Client: The target is a HepT-like domain-containing protein from Microcystis, possibly a single domain of it: MTNLSIQDRINQELNKIFQALQQLEIFLRELSHQSNVMYQNALINSIALNLHGVYTGIERIFEAIAKKIDQRFPTGDKWHRDLLEQMSVDIPRVRKAVITEETRLILDELRRFRQIED
The starting binder is a nanobody: QVQLQESGGGLVAAGGSLRLSCAASGNISNLFAMGWYRQAPGKERELVASITYDGSTFYADSVKGRFTISRDNAKNTVYLAMASLKPEDTAVYYCAAQDRFALLDLGPFLFGGIYWGQGTQVTVSS

Predicted starting complex, target first:
Amino acid sequence: MTNLSIQDRINQELNKIFQALQQLEIFLRELSHQSNVMYQNALINSIALNLHGVYTGIERIFEAIAKKIDQRFPTGDKWHRDLLEQMSVDIPRVRKAVITEETRLILDELRRFRQIED
Amino acid sequence: QVQLQESGGGLVAAGGSLRLSCAASGNISNLFAMGWYRQAPGKERELVASITYDGSTFYADSVKGRFTISRDNAKNTVYLAMASLKPEDTAVYYCAAQDRFALLDLGPFLFGGIYWGQGTQVTVSS
Repeated sequence: MTNLSIQDRINQELNKIFQALQQLEIFLRELSHQSNVMYQNALINSIALNLHGVYTGIERIFEAIAKKIDQRFPTGDKWHRDLLEQMSVDIPRVRKAVITEETRLILDELRRFRQIED
Repeated sequence: QVQLQESGGGLVAAGGSLRLSCAASGNISNLFAMGWYRQAPGKERELVASITYDGSTFYADSVKGRFTISRDNAKNTVYLAMASLKPEDTAVYYCAAQDRFALLDLGPFLFGGIYWGQGTQVTVSS
């Protein structure tokens, strides 16, 4: 039995990310129209859960790219941050940057919010 | 560049059916998902249904059981079969397509990397 190709693995994670982003659209729309504080808090918690899922899914894709395409994975205490930076730069004769610097900064804020233990 | 062409809108009585079509052309090899949004007068545009490259579907709660999204890969066309239509379904329906890698880049993703059609009017009379 063969393992999923890197393309299939990336596509599976993209599907999960896409579903979470669609759910986020629904919750954000509901939050903007909700006046009940208890329901607002429930929506905020659901939004946070989905944002965590989006970040985790993106990070898993970056790990696969680093390991299988770049053949270089950051090590050390700051590897989560270093992985984001690696995705933001071109690697000559291998690949173009996966994300912009703007996106790297947004993802870095999400990483800090998630309180990922280094 | 990706171009999306909707068709199939029109006027229909409540309880009736319509089938919308959206054909994609141009540089379509990186499309991950296609779907339908709608915008009623005075309201925000909202997701109705989507379908991914592997056939996974998503439906808004307001249309579950009444609408069915499907696609024809040979024609790069997505369909929205709408049944049991209600006056509340009256809106401009927009086809949308999502680029595969724009999902990873949140800056472009927020409102970039999505291609939009021109919209087709659906009017459900009481």
Where do they meet?

Consultant: On a mostly helical surface. The binder's CDRs gather around the target's Leu14 and Phe18, with hydrogen bonds to its Asn11 and Gln22, while CDR3 also reaches its Ile61, Thr100 and Thr103. Numbering is sequential along each chain, not by an antibody scheme. All structures and outcomes here are computed predictions, untested by experiment.

Client: Is the binder's CDR3 mutation L106M predicted to gain or lose affinity?

Consultant: Predicted to gain it. Leu106 offers only a backbone hydrogen bond to the target's Thr103. Met106 keeps that bond and also lies against the target's Thr103, Ile106 and Leu107, so its longer, flexible side chain probably reaches nonpolar surface that leucine misses. This mutant becomes the incumbent, the best design so far, on which further mutations are made.

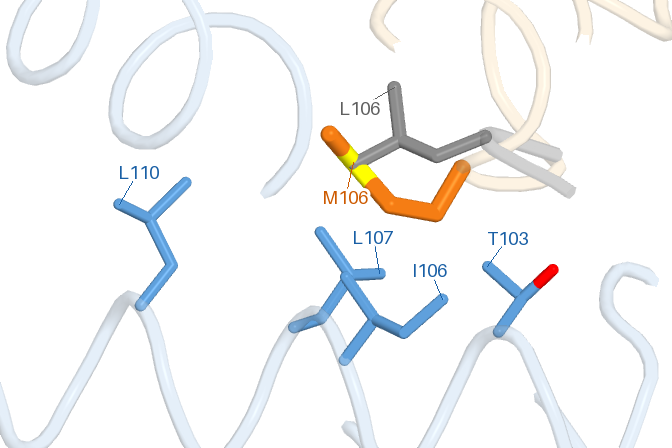
L106M near the target's Thr103, Ile106 and Leu107, with the old side chain gray, the new one orange and target residues blue. Each close-up shows one of several predicted models, with close polar atoms joined by dashes; the text counts only contacts that most of the models share.

Client: Is R100I, also in CDR3, favourable or unfavourable for binding?

Consultant: Predicted to be strongly unfavourable. Arg100 hydrogen-bonds to the target's Asn11 and rests against its Leu14, whereas the mutant cannot be placed reliably. Isoleucine is shorter and has no polar tip, which may explain the loss.

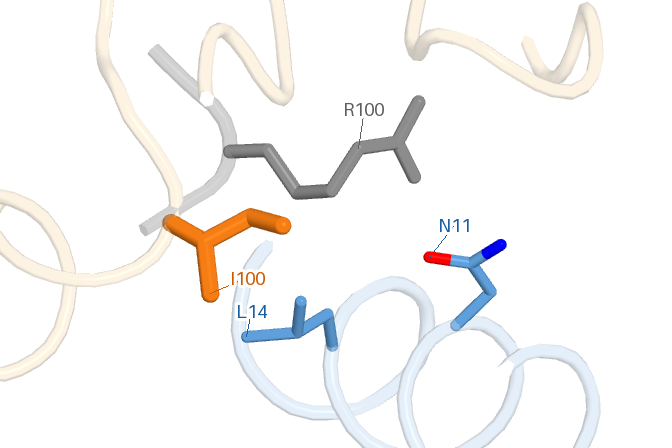
R100I beside the target's Asn11 and Leu14.

Client: Is L104R better than the incumbent, worse or the same?

Consultant: Far worse, by prediction. The binder's Leu104 nestles among the target's Leu14, Ile61 and Phe62. With arginine no convincing complex emerges, presumably because a charge is costly to bury in such oily surroundings.

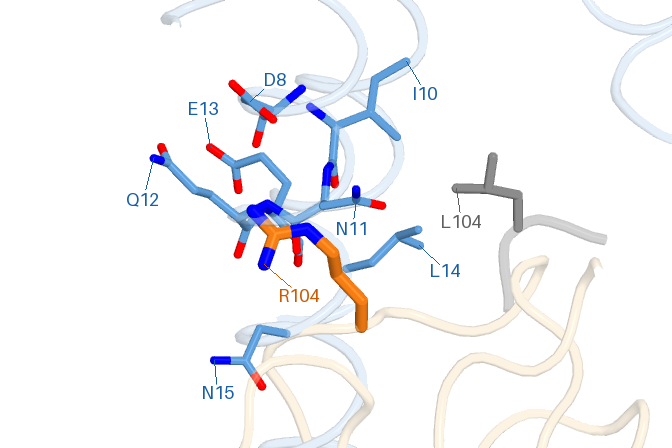
L104R overlaid on the incumbent's pose, near the target's Asn11, Glu13 and Leu14.

Client: What happens to predicted affinity with S50T in CDR2 plus F111Q in CDR3?

Consultant: It is expected to rise. Like serine, Thr50 touches the target's Phe18 and hydrogen-bonds to its Gln22, but it also packs against Gln22, plausibly through the added methyl group. Binder position 111 has no lasting target contact with either side chain. Neither mutation can take sole credit, and both enter the incumbent.

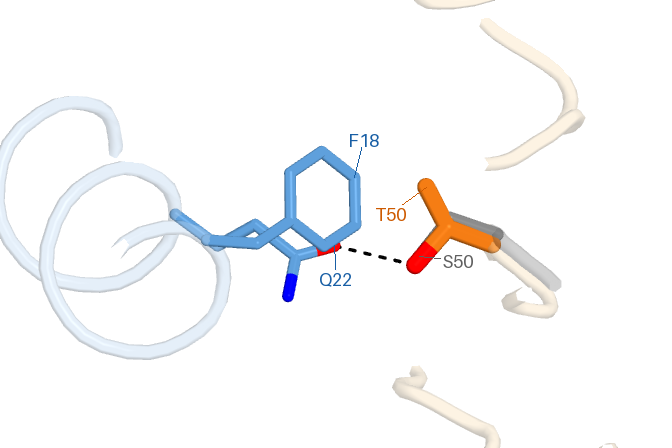
S50T with the target's Phe18 and Gln22.

Client: Does T52Q in CDR2 with P108W in CDR3 favour binding?

Consultant: The prediction is unfavourable. Gln52 keeps threonine's contact with the target's Phe18 and adds Asn15, while Trp108 meets the target's Leu21 as proline does. However, the binder's Phe109 loses the target's Leu24. The larger side chains may shift the fit, though I cannot tell which is responsible.

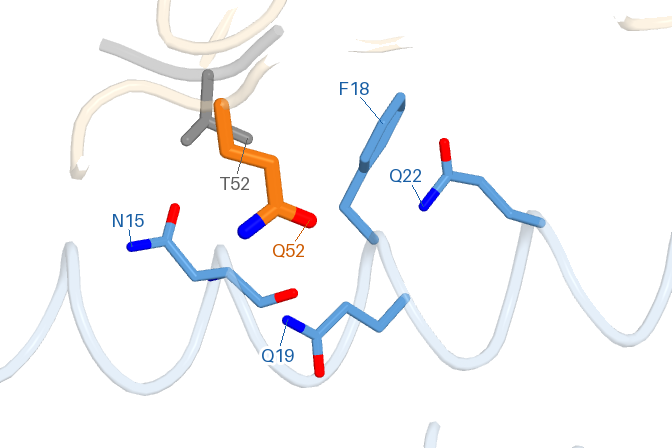
T52Q among the target's Asn15, Phe18, Gln19 and Gln22.

Client: How does D54Q in CDR2 with D105L in CDR3 compare with the incumbent?

Consultant: It is modelled as much worse. In the incumbent, Asp54 hydrogen-bonds to the target's Asn15, and Asp105 touches the target's Ile99 while bonding to its Thr103 and the backbone of its Thr100. The mutant has no dependable binding geometry. Leucine's side chain cannot form those bonds, a plausible cause, but D54Q may contribute.

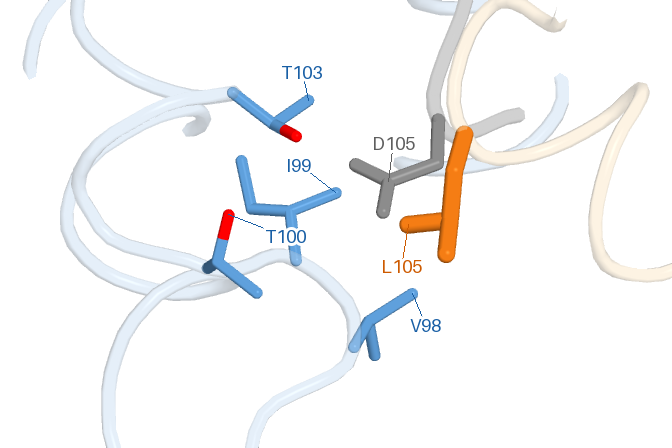
D105L by the target's Val98, Ile99, Thr100 and Thr103.

Client: Are Q98P and M106Y, both in CDR3, predicted to raise or lower affinity?

Consultant: They are predicted to lower it sharply. The incumbent's Gln98 leans on the target's Phe18, and its Met106 now sits against the target's Val54 and Leu107. The mutant's placement is uncertain. Proline might distort the loop, or tyrosine's rigid ring might not fit where methionine does.

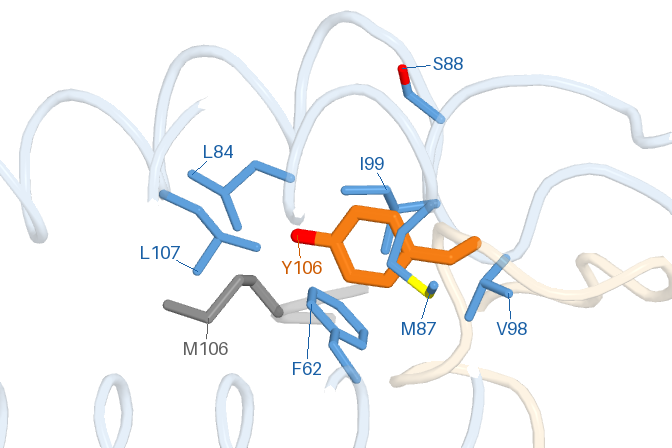
M106Y superimposed on the incumbent's pose, with the target's Phe62, Met87, Ile99 and Leu107 nearby.

Client: Is L103K in CDR3 favourable?

Consultant: It is computed to be highly unfavourable. Leu103 covers the target's Leu14 and Phe18, and with lysine the binder finds no trustworthy pose. That nonpolar patch probably offers nothing to compensate a buried charge.

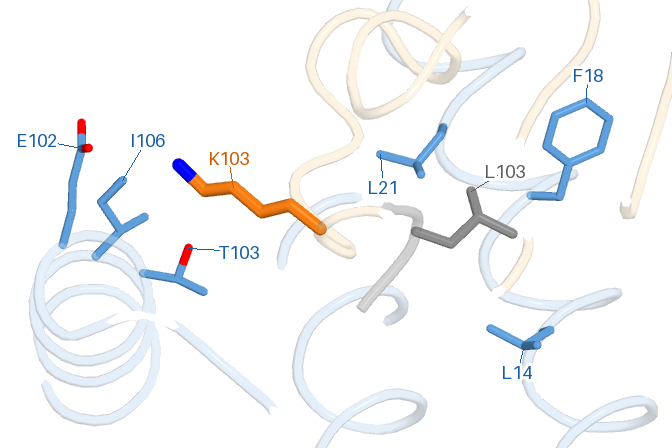
L103K laid onto the incumbent's pose, near the target's Leu14, Phe18 and Leu21.

Client: Are the CDR3 mutations L103I, F109M and Q111F together better, worse or the same?

Consultant: Worse, in the prediction. Ile103 keeps the target's Leu14 but trades Phe18 for Ile17. Phe109 lies across the target's Leu21, Leu24, Leu28 and Leu51, whereas Met109 holds no steady contact in this mutant. Position 111 stays clear of the target. The lost packing may explain the decline, but no single mutation is isolated.

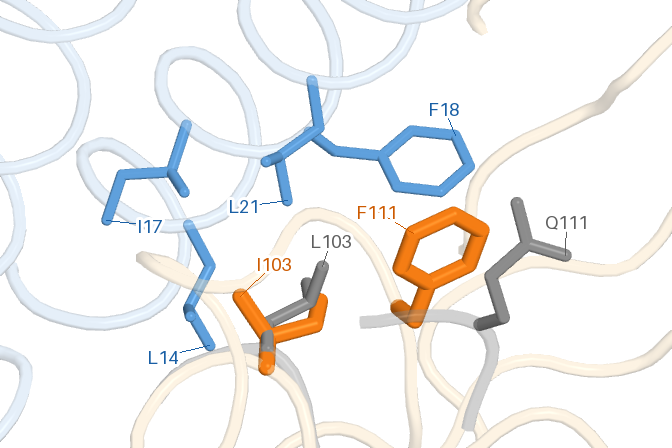
L103I and Q111F, shown with the target's Leu14, Ile17, Phe18 and Leu21.

Client: Is Y53N in CDR2 expected to gain or lose affinity?

Consultant: It is expected to lose affinity. Tyr53 rests on the target's Asn11, while Asn53 makes no persistent contact. The smaller side chain seems unable to replace the ring's reach and broad surface.

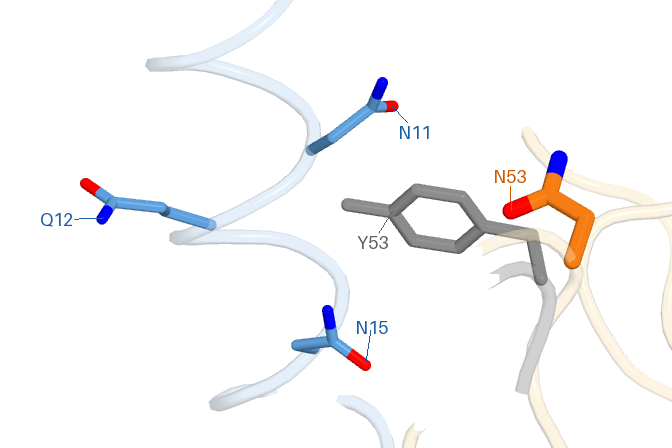
Y53N near the target's Asn11, Gln12 and Asn15.

Client: Do L103I, Q111F and I114R, all in CDR3, help or hinder binding?

Consultant: Neither; the prediction looks about neutral. Arg114 forms a salt bridge with the target's Glu25, where isoleucine has no regular partner. Meanwhile Ile103 again exchanges the target's Phe18 for Ile17, the binder's Phe109 loses the target's Leu24, and position 111 remains unengaged. Gains and losses may cancel, and the incumbent stands.

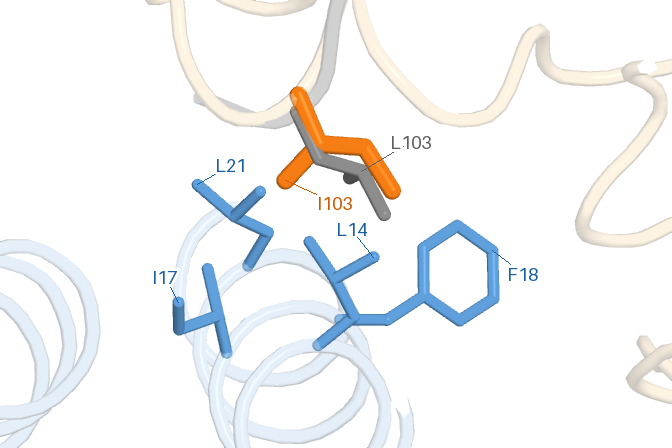
L103I with the target's Leu14, Ile17, Phe18 and Leu21.

Client: Where does F58Y in CDR2 with L103I stand against the incumbent?

Consultant: It is predicted to be worse. Phe58 spans the target's Gln22 and Ile26, but Tyr58 retains only Ile26, its hydroxyl finding no target partner. Ile103 makes the same trade of Phe18 for Ile17. Either change in packing could matter.

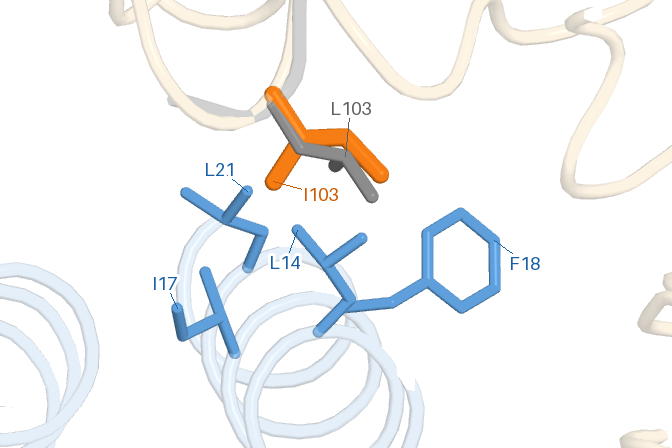
L103I alongside the target's Leu14, Ile17, Phe18 and Leu21.

Client: Is D54L with D105A predicted to strengthen or weaken binding?

Consultant: Predicted to weaken it greatly, leaving no credible complex. Neither new side chain can replace the aspartates' hydrogen bonds, from binder position 54 to the target's Asn15 and from 105 to its Thr100 and Thr103. Those bonds probably matter, though the positions again change together.

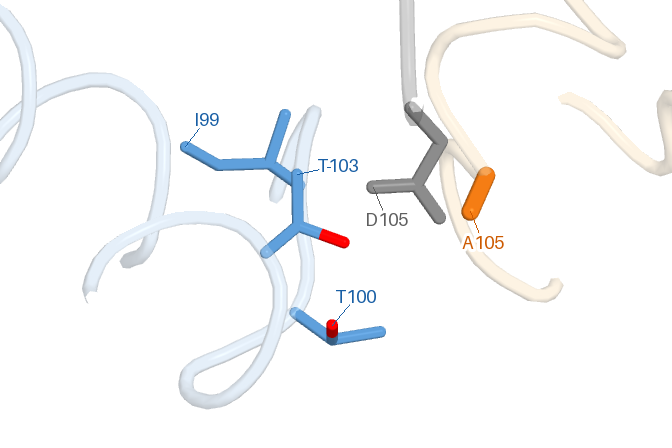
D105A next to the target's Ile99, Thr100 and Thr103.

Client: Is Q98E on its own favourable or unfavourable?

Consultant: Very unfavourable, as modelled. The binder's Gln98 contacts the target's Phe18, and the mutant cannot be positioned with confidence. Glutamate has nearly the same shape, so I suspect the negative charge beside that aromatic ring, or the loss of an amide that supports the loop.

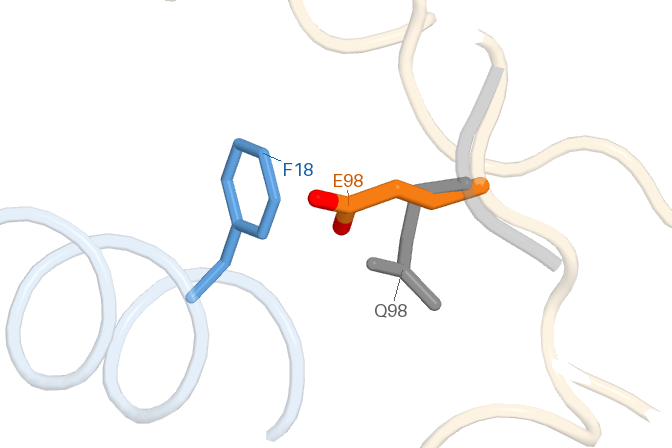
Q98E overlaid on the incumbent's pose beside the target's Phe18.

Client: Is F58Y with L103W better, worse or the same?

Consultant: Far worse, the prediction says. No reliable pose remains to preserve Phe58's contacts with the target's Gln22 and Ile26, or Leu103's with its Leu14 and Phe18. Since Tyr58 still permits a defined complex alongside Ile103, tryptophan's bulk is the likelier culprit.

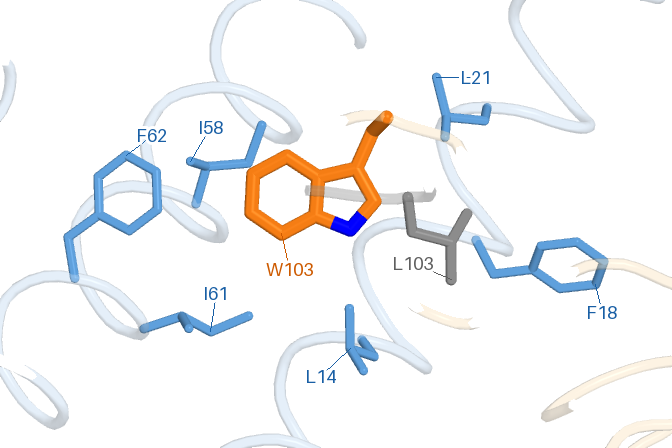
L103W placed on the incumbent's pose, among the target's Leu14, Phe18, Ile58, Ile61 and Phe62.

Client: Are L103I, D105N and F109M together expected to gain or lose affinity?

Consultant: A large gain is predicted, making this the incumbent. Asn105 keeps aspartate's hydrogen bonds to the target's Thr103 and Thr100 backbone, and adds bonds to its Thr100 side chain and Val98 backbone. An amide can donate as well as accept, which may suit this loop. Ile103 now reaches the target's Leu14, Ile17 and Phe18 together, and Met109 preserves phenylalanine's contacts with the target's leucines.

Elsewhere, the binder's Thr52 gains a hydrogen bond to the target's Asn15, its Phe101 meets the target's Val98, and its Phe32 swaps the target's Phe18 for Asn11. L103I and F109M fare worse alongside Q111F, so Asn105 may help seat the loop, but it is never tested alone.

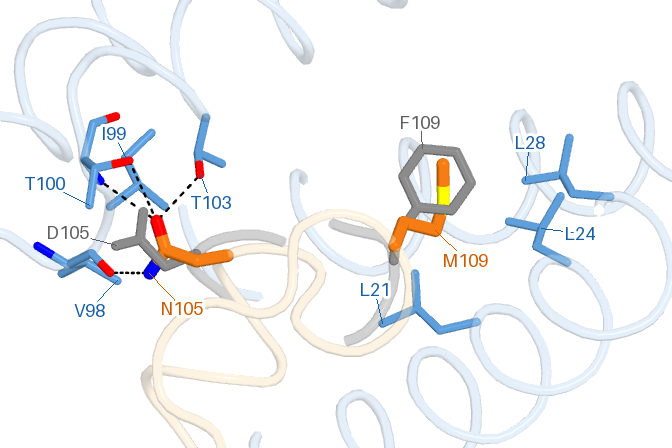
D105N and F109M with the target's Leu21, Leu24, Leu28, Val98, Thr100 and Thr103.

Client: Which design is best overall?

Consultant: That last mutant, carrying S50T, L103I, D105N, L106M, F109M and F111Q. It has a confidently modelled interface and is predicted to bind far better than the start.
Its sequence is: QVQLQESGGGLVAAGGSLRLSCAASGNISNLFAMGWYRQAPGKERELVATITYDGSTFYADSVKGRFTISRDNAKNTVYLAMASLKPEDTAVYYCAAQDRFAILNMGPMLQGGIYWGQGTQVTVSS

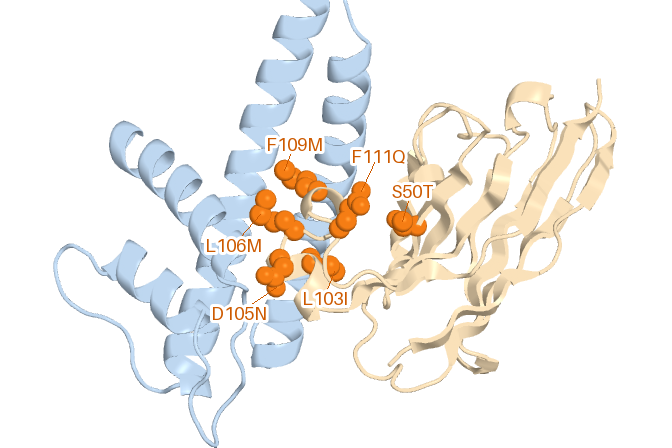
The whole final complex, with the target pale blue, the binder pale orange and the side chains that differ from the start as orange spheres.

Client: What does this target want from a binder?

Consultant: The predictions favour medium-sized nonpolar side chains in CDR3: isoleucine or leucine at 103 over the target's Leu14 and Phe18, leucine at 104 against its Ile61, methionine at 106 by its Val54 and Ile106, and methionine or phenylalanine at 109 on its leucine patch. The best choices at 103 and 109 appear to depend on their neighbours.

Around that core, they favour short polar side chains that can hydrogen-bond: Asn105 to the target's Val98, Thr100 and Thr103, Thr50 to its Gln22, and Thr52 and Asp54 to its Asn15. They also support keeping the binder's Arg100 and Tyr53 at the target's Asn11, neutral Gln98 at its Phe18, and Phe58 at its Gln22 and Ile26.

They argue against positive charge at binder positions 103 and 104, glutamate at 98, isoleucine at 100 and asparagine at 53. Less firmly, because these come from combined mutations, they discourage large rings at 103, 106 and 108, and nonpolar replacements at 54 and 105.